The binder, a nanobody, covered a largely helical face of a bacterial plasmid stabilization protein, where hydrophobic side chains lay among acidic and polar ones. All the complexes described here were modeled, so both the structures and the binding outcomes are predictions rather than measurements.

Target sequence: MKSIRFLSIASQELIDAATYYDEQAQGLGEKFLNRVQSAVAQLEVQPEVWPLINSNIHRMLIRQFPFALLYRIEENEVIVLAVMHLKREPKYWVNRCQ

Starting nanobody: EVQLVESGGGLVQAGGSLRLSCAASGSDFEFILSRWYRQAPGKQRELVASILSNGKTYYVDSVKGRFTISRDNAENTLYLQMNSLKPEDTAVYYCWDFLLSGRLGDYWGQGTQVTVSS

This is the structural model for those sequences.
């Protein structure tokens, strides 16, 4: 299993999304976090199975929410670059690939 | 590994006050959503209060105006201030945190007993 690390800005995106959903309906933020937690658990086991969107960045859709995890696989870890709303500008995250 | 440890429970007379604390061990984690739950004998565990990382709070109706949830991020400690306690508040109180510590996950404390006598 590989460890999963979120960039600081991706962590902030996760927190912002959870906050937004909980403001929409009580408990909805927790539902969102549970779906992300399930996604992260799958990345720990088989990060290679989700589609590449360029030469080295993968995209994994979050079930039942319009979000995706964008991530890079490294030797000892998976780095989550973004928790991206699917309607956001498609390339807003590209400066995080360094 | 993150551990949550509750304290501050005990026996108190009706109308009294208690402050529960939930200390999170470790470092390099971010709190996302924190909650207090309680479970009275023979009943299901129920939500009492929640606080989001942005400070927004929620309370169940039965404790509104009497209980206050708060968090001290410098001390990594979640609090529940319980005022005007009633016998029906008697329960084991549990803290719960959804947090990011290299991985995303939720954690439970072991519980602290609160007993309110009439």
């Amino acid at each position: 299993m590989k460890s999963i690390r979120f960039l600081s800005i991706a962590s902030q995106e996760l927190i912002d999304a959870a906050t937004y959903y909980d403001e929409q309906a009580q408990g909805l933020g927790e539902k969102f976090l549970n779906r992300v937690q399930s996604a992260v658990a799958q990345l720990e086991v088989q990060p290679e199975v989700w589609p590449l969107i360029n030469s080295n960045i993968h995209r994994m859709l979050i079930r039942q929410f319009p979000f995706a995890l964008l991530y890079r696989i490294e030797e000892n870890e998976v780095i989550v670059l973004a928790v991206m709303h699917l309607k956001r500008e498609p390339k807003y995250w590209v400066n995080r690939c360094q | 590994e993150v551990q949550l440890v509750e304290s501050g429970g005990g026996l108190v007379q009706a109308g009294g006050s208690l402050r529960l604390s939930c200390a999170a061990s470790g470092s390099d984690f971010e709190f996302i959503l924190s909650r207090w739950y309680r479970q009275a004998p023979g009943k299901q565990r129920e939500l009492v209060a929640s606080i989001l990382s942005n400070g927004k709070t929620y309370y169940v109706d039965s404790v509104k105006g009497r209980f206050t949830i708060s968090r001290d991020n410098a001390e990594n400690t979640l609090y529940l201030q319980m005022n005007s306690l009633k016998p029906e508040d008697t329960a084991v109180y549990y803290c719960w945190d959804f947090l990011l510590s290299g991985r995303l996950g939720d954690y439970w404390g072991q519980g602290t007993q609160v007993t309110v006598s009439s």

Residues are numbered sequentially along each chain, not by an antibody scheme. Every mutation was in the binder, and each mutant was built on and compared with the baseline, the best design up to that point.

## Arg35Gln and Lys56Ile

Combining Arg35Gln in CDR1 with Lys56Ile in CDR2 sharply decreased predicted affinity. Arg35 had formed a salt bridge with target Glu30, and Lys56 had rested against target Glu23. The mutant could not be placed reliably. Removing positive charge opposite acidic residues was a plausible cause, though the two effects could not be separated.

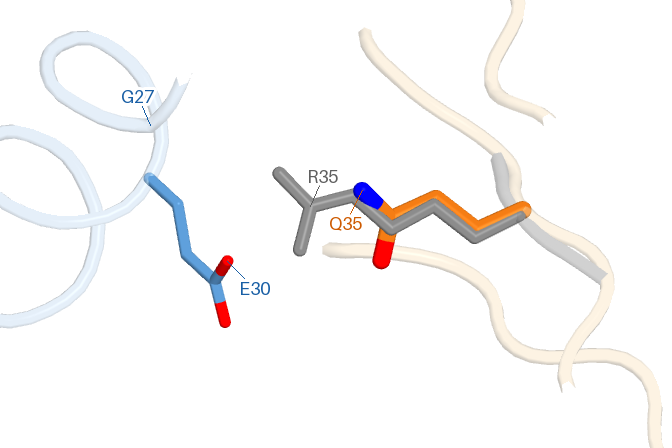
Arg35Gln overlaid on the baseline pose near target Gly27 and Glu30, with the old side chain gray, the new one orange and target residues blue. Dashes in these pictures mark polar contacts in a single prediction; the discussion ignores those that don't recur across predictions.

## Ile32Val and Phe98Arg

The mutant with Ile32Val in CDR1 and Phe98Arg in CDR3 greatly underperformed in silico. Ile32 had contacted target Ile15 and Leu33, while Phe98 had met target Leu33 and Asn34. No dependable pose emerged, perhaps because the pair trimmed one hydrophobic side chain and replaced another with a charge.

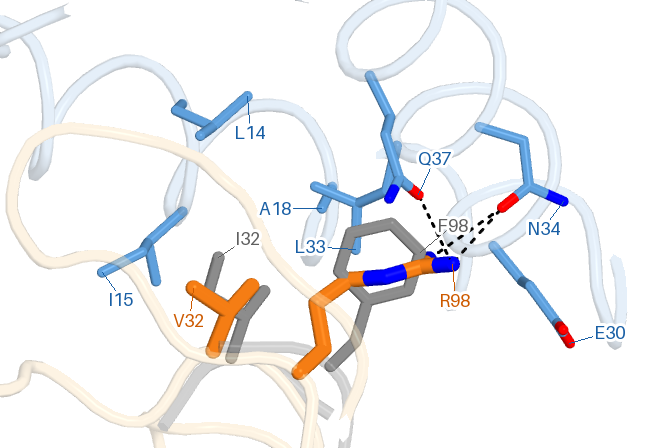
Ile32Val and Phe98Arg with target residues including Ile15, Leu33 and Asn34.

## Phe98Ile

Predicted affinity decreased with Phe98Ile alone. The ring had lain against target Leu33 and Asn34, and without it the binder's placement was uncertain. Isoleucine is also hydrophobic, which suggested that size or flatness mattered here.

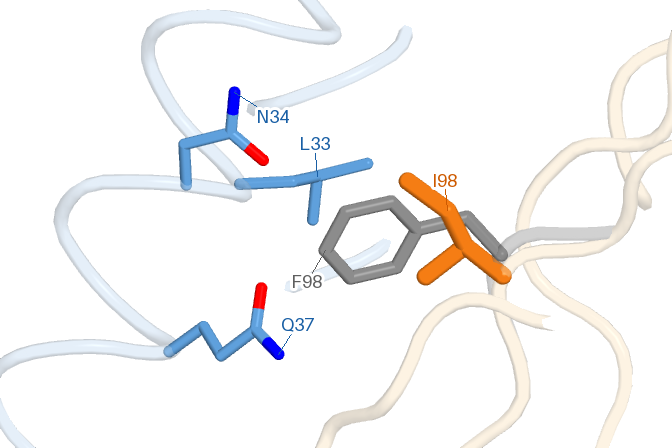
Phe98Ile beside target Leu33, Asn34 and Gln37.

## Tyr58Gln

Tyr58Gln in CDR2 left predicted affinity essentially unchanged and was not kept. Tyrosine had leaned on target Gln26, whereas glutamine only grazed target Asp22 and Gln26. The aromatic contact apparently contributed little.

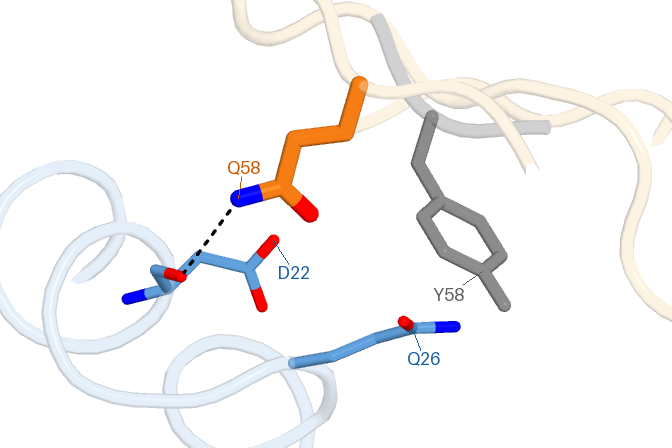
Tyr58Gln beside target Asp22 and Gln26.

## Asp106Thr

The CDR3 mutant Asp106Thr underperformed in silico. Asp106 had only brushed target Gln37, and the mutant gave no trustworthy pose, so the contacts did not explain the loss.

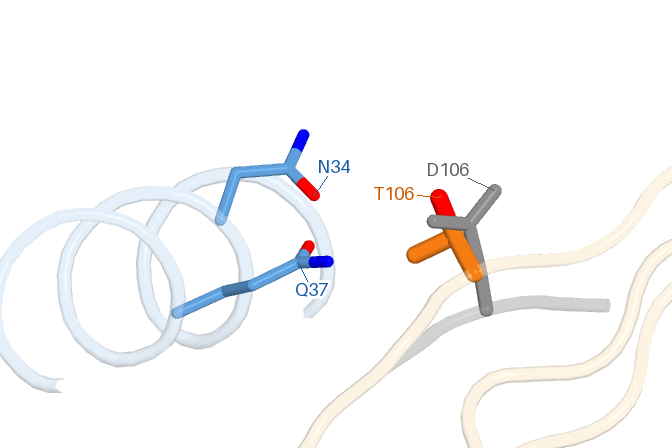
Asp106Thr near target Asn34 and Gln37.

## Lys56Arg and Leu104Ala

Together, Lys56Arg in CDR2 and Leu104Ala in CDR3 greatly increased predicted affinity. Where Lys56 had touched target Glu23, Arg56 formed a salt bridge with target Asp22. Leu104 had sat against the target's helical residues Leu14, Leu33, Val36 and Gln37. Ala104 instead met the target strand at Ile4 and Phe6, making a backbone-to-backbone hydrogen bond with Ile4.

The pose shifted. Binder Leu33 reached target Leu33, and binder Arg35 and Ser50 gained hydrogen bonds to target Asn34 and Glu30, respectively. Binder Leu52 left target Thr19, binder Trp96 left target Glu30, and binder Phe98 moved to target Val36 and Gln37. The smaller alanine may have let CDR3 settle against the strand, but neither mutation was tested alone. Both entered the baseline.

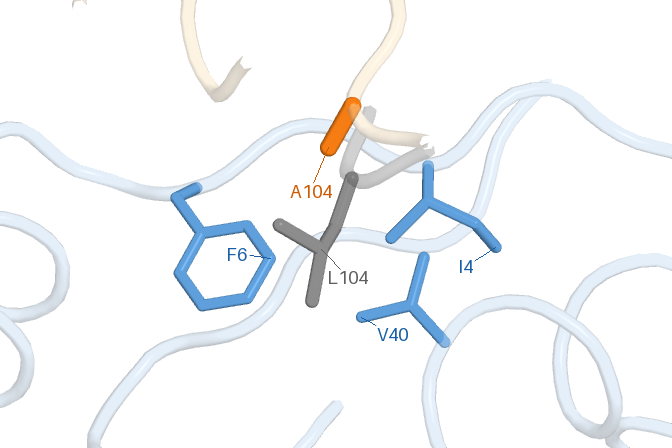
Leu104Ala near target Ile4, Phe6 and Val40, with the previous binder overlaid on the new pose.

## Tyr58Met and Phe98Lys

With Tyr58Met and Phe98Lys, the binder underperformed in silico by a wide margin. Tyr58 had skimmed target Glu30, and methionine found no lasting partner. Lys98 exchanged the ring's packing for contact with target Leu33 and Gln37 and hydrogen bonds to target Asn34 and Gln37. The pose moved, adding packing through binder Asn54 and Leu100 but breaking hydrogen bonds from binder Arg35, Ser50 and Asn54. The new contacts apparently could not repay those losses.

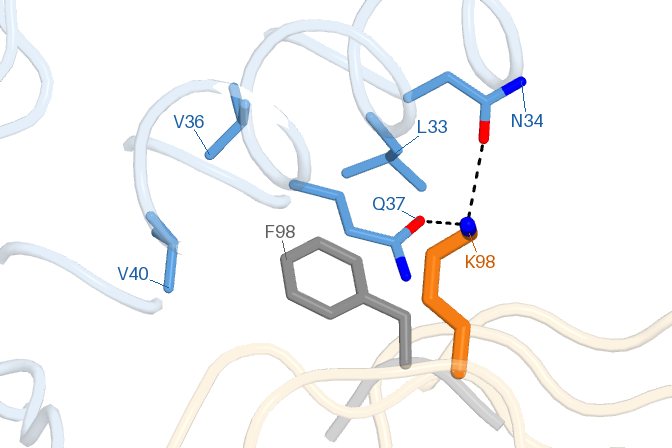
Phe98Lys among target Leu33, Asn34, Val36, Gln37 and Val40.

## Asn54Thr

Asn54Thr in CDR2 performed about as well as the baseline in silico and was not adopted. Threonine preserved the hydrogen bond to target Asp22 and added contact with target Thr19. Either small polar side chain seemed adequate.

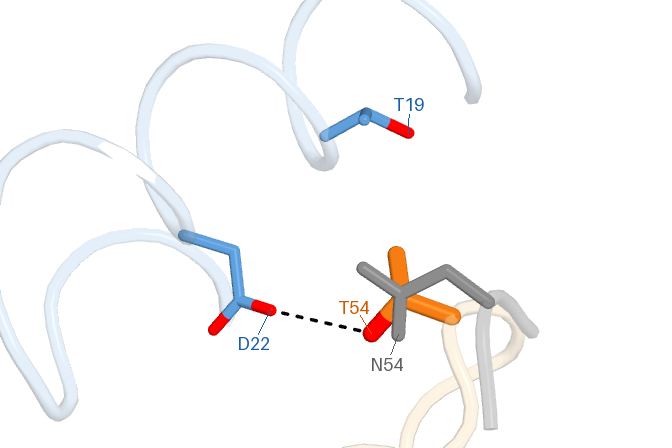
Asn54Thr beside target Thr19 and Asp22.

## Arg35Phe

Arg35Phe caused a steep decrease in predicted affinity. Arginine had supplied a salt bridge to target Glu30 and a hydrogen bond to target Asn34. A phenyl ring can provide neither, which probably explained why the mutant had no well-defined pose.

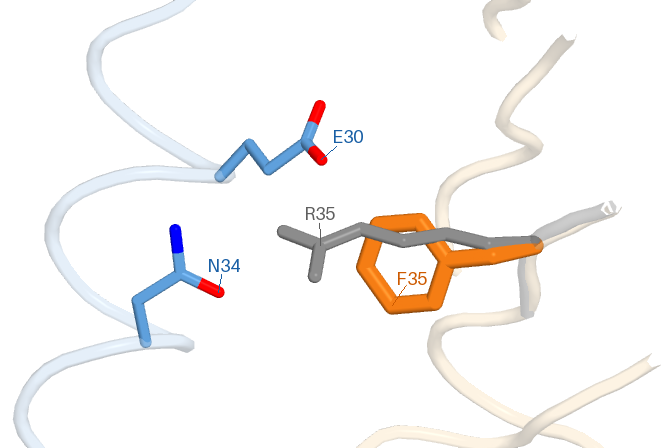
Arg35Phe overlaid on the baseline pose near target Glu30 and Asn34.

## Ile32Lys and Asp106Leu

The pairing of Ile32Lys and Asp106Leu heavily underperformed in silico. Lys32 retained contact with target Ile15 but lost target Leu33. Leu106 still touched target Gln37, without the hydrogen bond that aspartate made in this baseline. As the pose shifted, binder Leu100 left target Phe6 and binder Asn54 lost its bond to target Asp22. Either a charge on a hydrophobic patch or the missing hydrogen bonds could have been responsible.

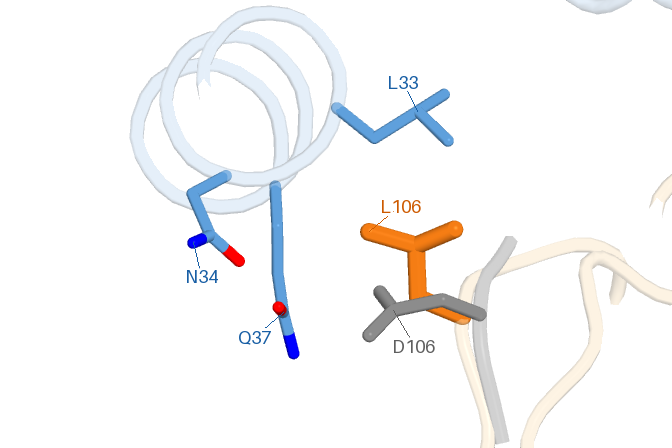
Asp106Leu near target Leu33, Asn34 and Gln37, with the baseline overlaid on the new pose.

## Ile32Tyr

Predicted affinity decreased greatly with Ile32Tyr. Tyrosine contacted target Ser11 instead of Ile15 and Leu33. Elsewhere, target Asp22 lost its hydrogen bond with binder Asn54 and its salt bridge with binder Arg56. The ring was probably too bulky for the space isoleucine had filled.

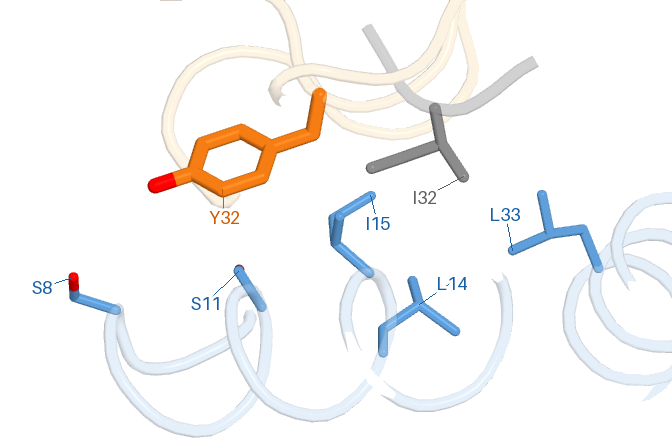
Ile32Tyr among target Ser8, Ser11, Leu14, Ile15 and Leu33.

## Phe98Leu and Arg103Asn

The CDR3 double mutant Phe98Leu and Arg103Asn severely underperformed in silico. Phe98 had covered target Val36 and Gln37, while Arg103 had touched target Ser3 and formed a salt bridge with target Glu44. The mutant lacked a convincing pose, and the missing ring, the missing charge or both may have been the cause.

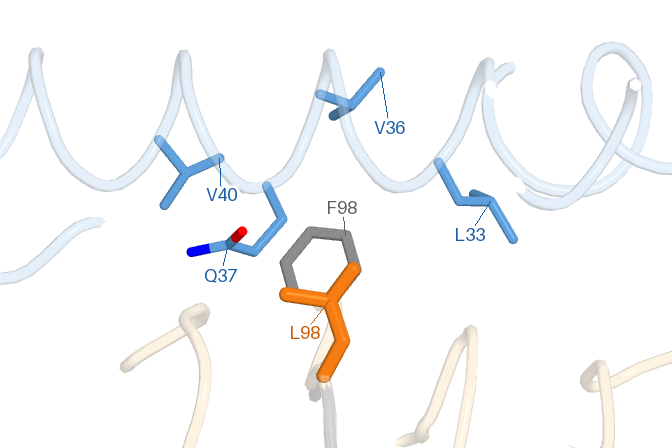
Phe98Leu overlaid on the baseline pose near target Leu33, Val36, Gln37 and Val40.

## Gly105Lys

Gly105Lys in CDR3 decreased predicted affinity. Glycine had made only glancing contact with target Val40, and lysine gained a salt bridge to target Glu44, so the contacts did not account for the result. The loop may have depended on glycine's backbone freedom.

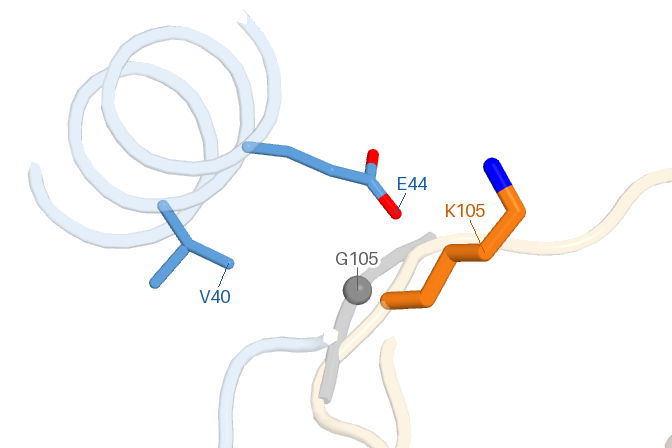
Gly105Lys beside target Val40 and Glu44.

## Tyr58Arg

Predicted affinity held steady with Tyr58Arg, and the baseline kept its tyrosine. Arginine turned a faint contact with target Glu30 into a salt bridge and also lay against target Gly27. Binder Arg35 already paired with that glutamate, so another partner may have added little.

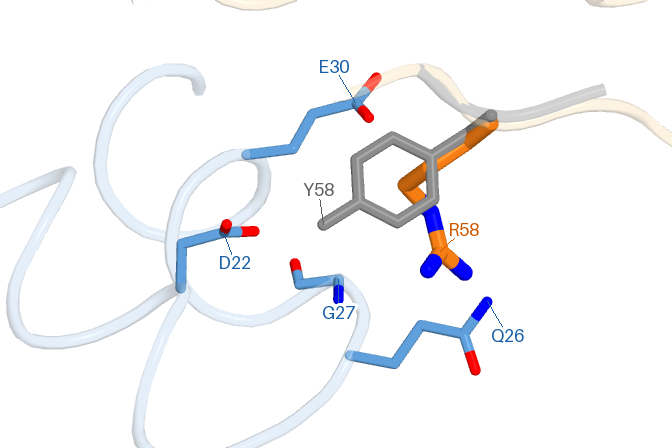
Tyr58Arg near target Asp22, Gln26, Gly27 and Glu30.

## Ser53Val

Ser53Val in CDR2 outperformed the baseline in silico and was carried forward. Serine had scarcely reached target Ile15, whereas valine packed against it. A branched nonpolar side chain likely suited that hydrophobic neighbor better than a hydroxyl did.

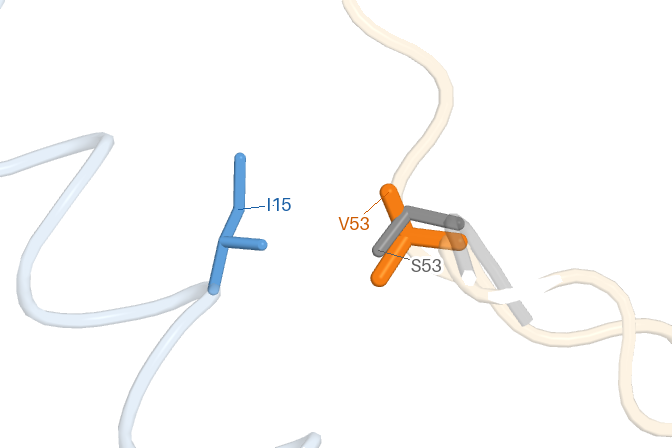
Ser53Val beside target Ile15.

## Leu33Tyr and Ala104Val

Leu33Tyr in CDR1 combined with Ala104Val brought a large decrease in predicted affinity. Tyr33 stayed against target Glu30 and Leu33 and added a hydrogen bond to the glutamate. Val104 kept the backbone bond to target Ile4 and contact with target Phe6, but no longer packed against Ile4. Binder Leu52 lost target Gly29 and Glu30, and binder Phe98 lost target Val36. Extra bulk at either site may have loosened the surrounding fit.

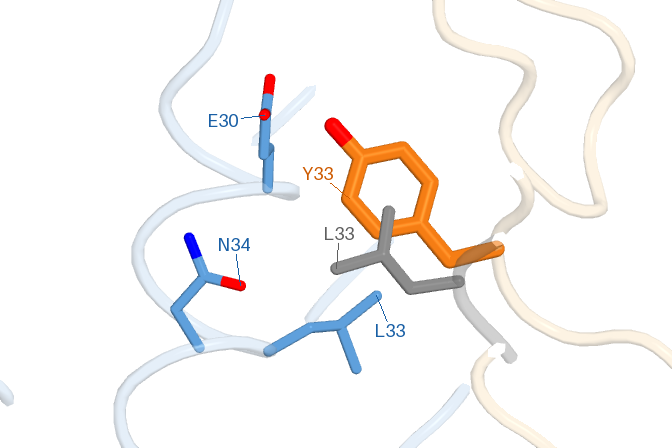
Leu33Tyr beside target Glu30, Leu33 and Asn34.

## Phe98Leu

On its own, Phe98Leu strongly underperformed in silico. In this baseline the ring spanned target Val36, Gln37 and Val40, of which leucine reached only Gln37. As with isoleucine earlier, an aliphatic side chain seemed unable to replace the broad aromatic surface.

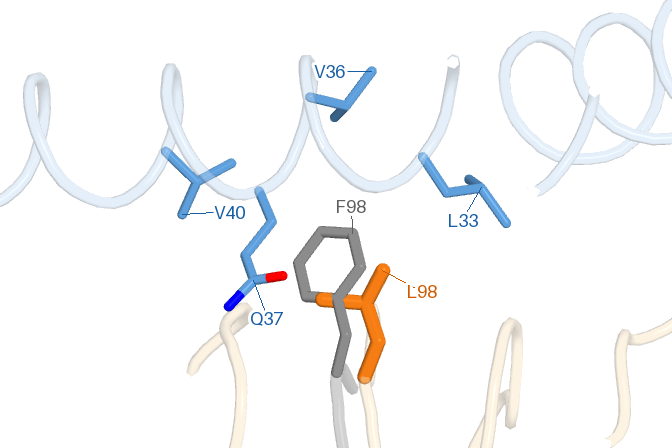
Phe98Leu among target Leu33, Val36, Gln37 and Val40.

## Leu33Pro and Asp106Ala

Introducing Leu33Pro and Asp106Ala decreased predicted affinity sharply. Proline gave up leucine's contacts with target Glu30 and Leu33, alanine held target Gln37 only through a backbone hydrogen bond, and the binder adopted a different pose. Proline may have distorted CDR1, although its effect could not be separated from the loss of aspartate.

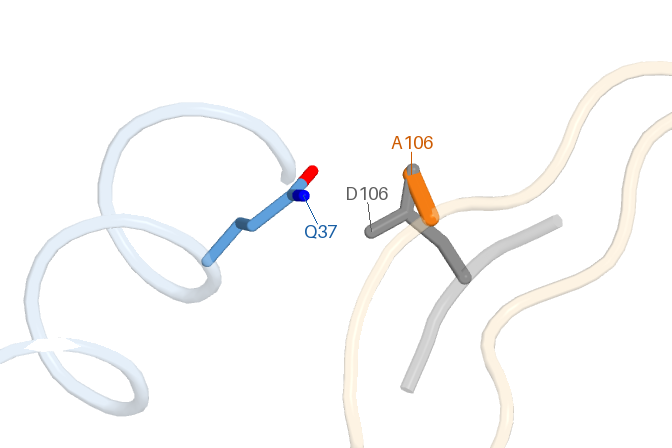
Asp106Ala near target Gln37, with the baseline overlaid on the new pose.

## Ser101Gly

The CDR3 mutant Ser101Gly outperformed the baseline in silico and replaced it. Serine had made no consistent contact, whereas glycine formed a backbone-to-backbone hydrogen bond with target Phe6. Its flexibility probably helped the loop align with the strand already engaged by binder Ala104.

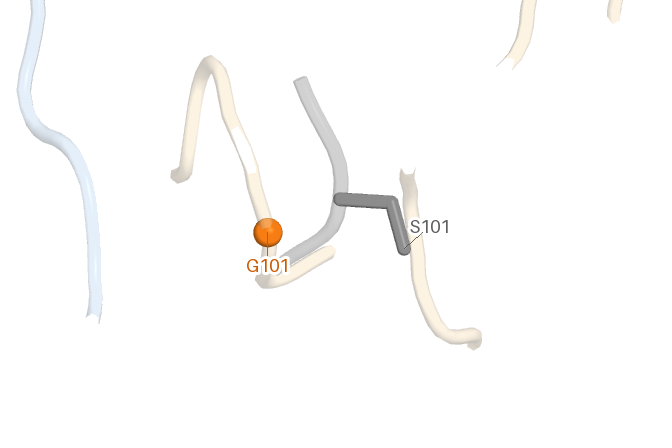
Ser101Gly, with no target residue close enough to be drawn.

## The resulting design

The best design overall carried Ser53Val, Lys56Arg, Ser101Gly and Leu104Ala. It far outperformed the starting nanobody in silico, and its interface was predicted with confidence.

Final sequence: EVQLVESGGGLVQAGGSLRLSCAASGSDFEFILSRWYRQAPGKQRELVASILVNGRTYYVDSVKGRFTISRDNAENTLYLQMNSLKPEDTAVYYCWDFLLGGRAGDYWGQGTQVTVSS

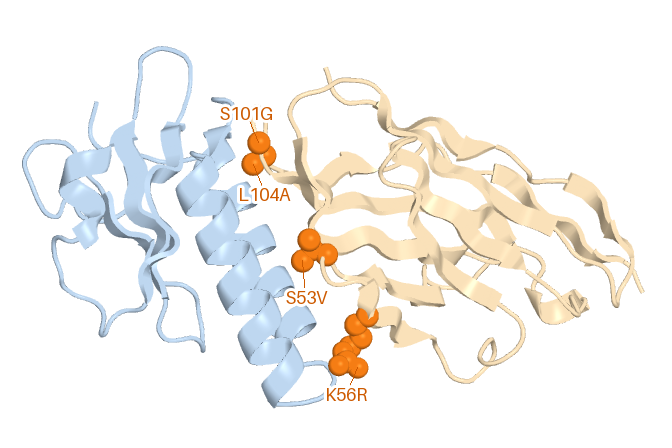
The whole final complex, with the target pale blue, the binder pale orange and side chains that differ from the start as orange spheres.

## What the target wants from a binder

The predictions favored a CDR3 that bonded to the target's strand backbone, with small residues, Gly101 and Ala104, opposite target Phe6 and Ile4. They also favored closely fitted hydrophobic side chains on the helices: binder Ile32 against target Ile15 and Leu33, binder Val53 against target Ile15, and the aromatic binder Phe98 across target Val36, Gln37 and Val40. Binder Leu33 and Leu100 added to this packing, though neither was tested alone.

The favored polar contacts paired binder Arg35 with target Glu30 and Asn34, binder Arg56 and a small hydrogen-bonding residue at 54 with target Asp22, and binder Asp106 with target Gln37. Binder position 58 tolerated glutamine or arginine without benefit.

Within the binder, the predictions argued against replacing Arg35, Phe98 or Asp106, putting a bulky ring at 32, or exchanging Gly105 for lysine. An added salt bridge or hydrogen bond did not guarantee higher predicted affinity, particularly when existing packing was lost along the way.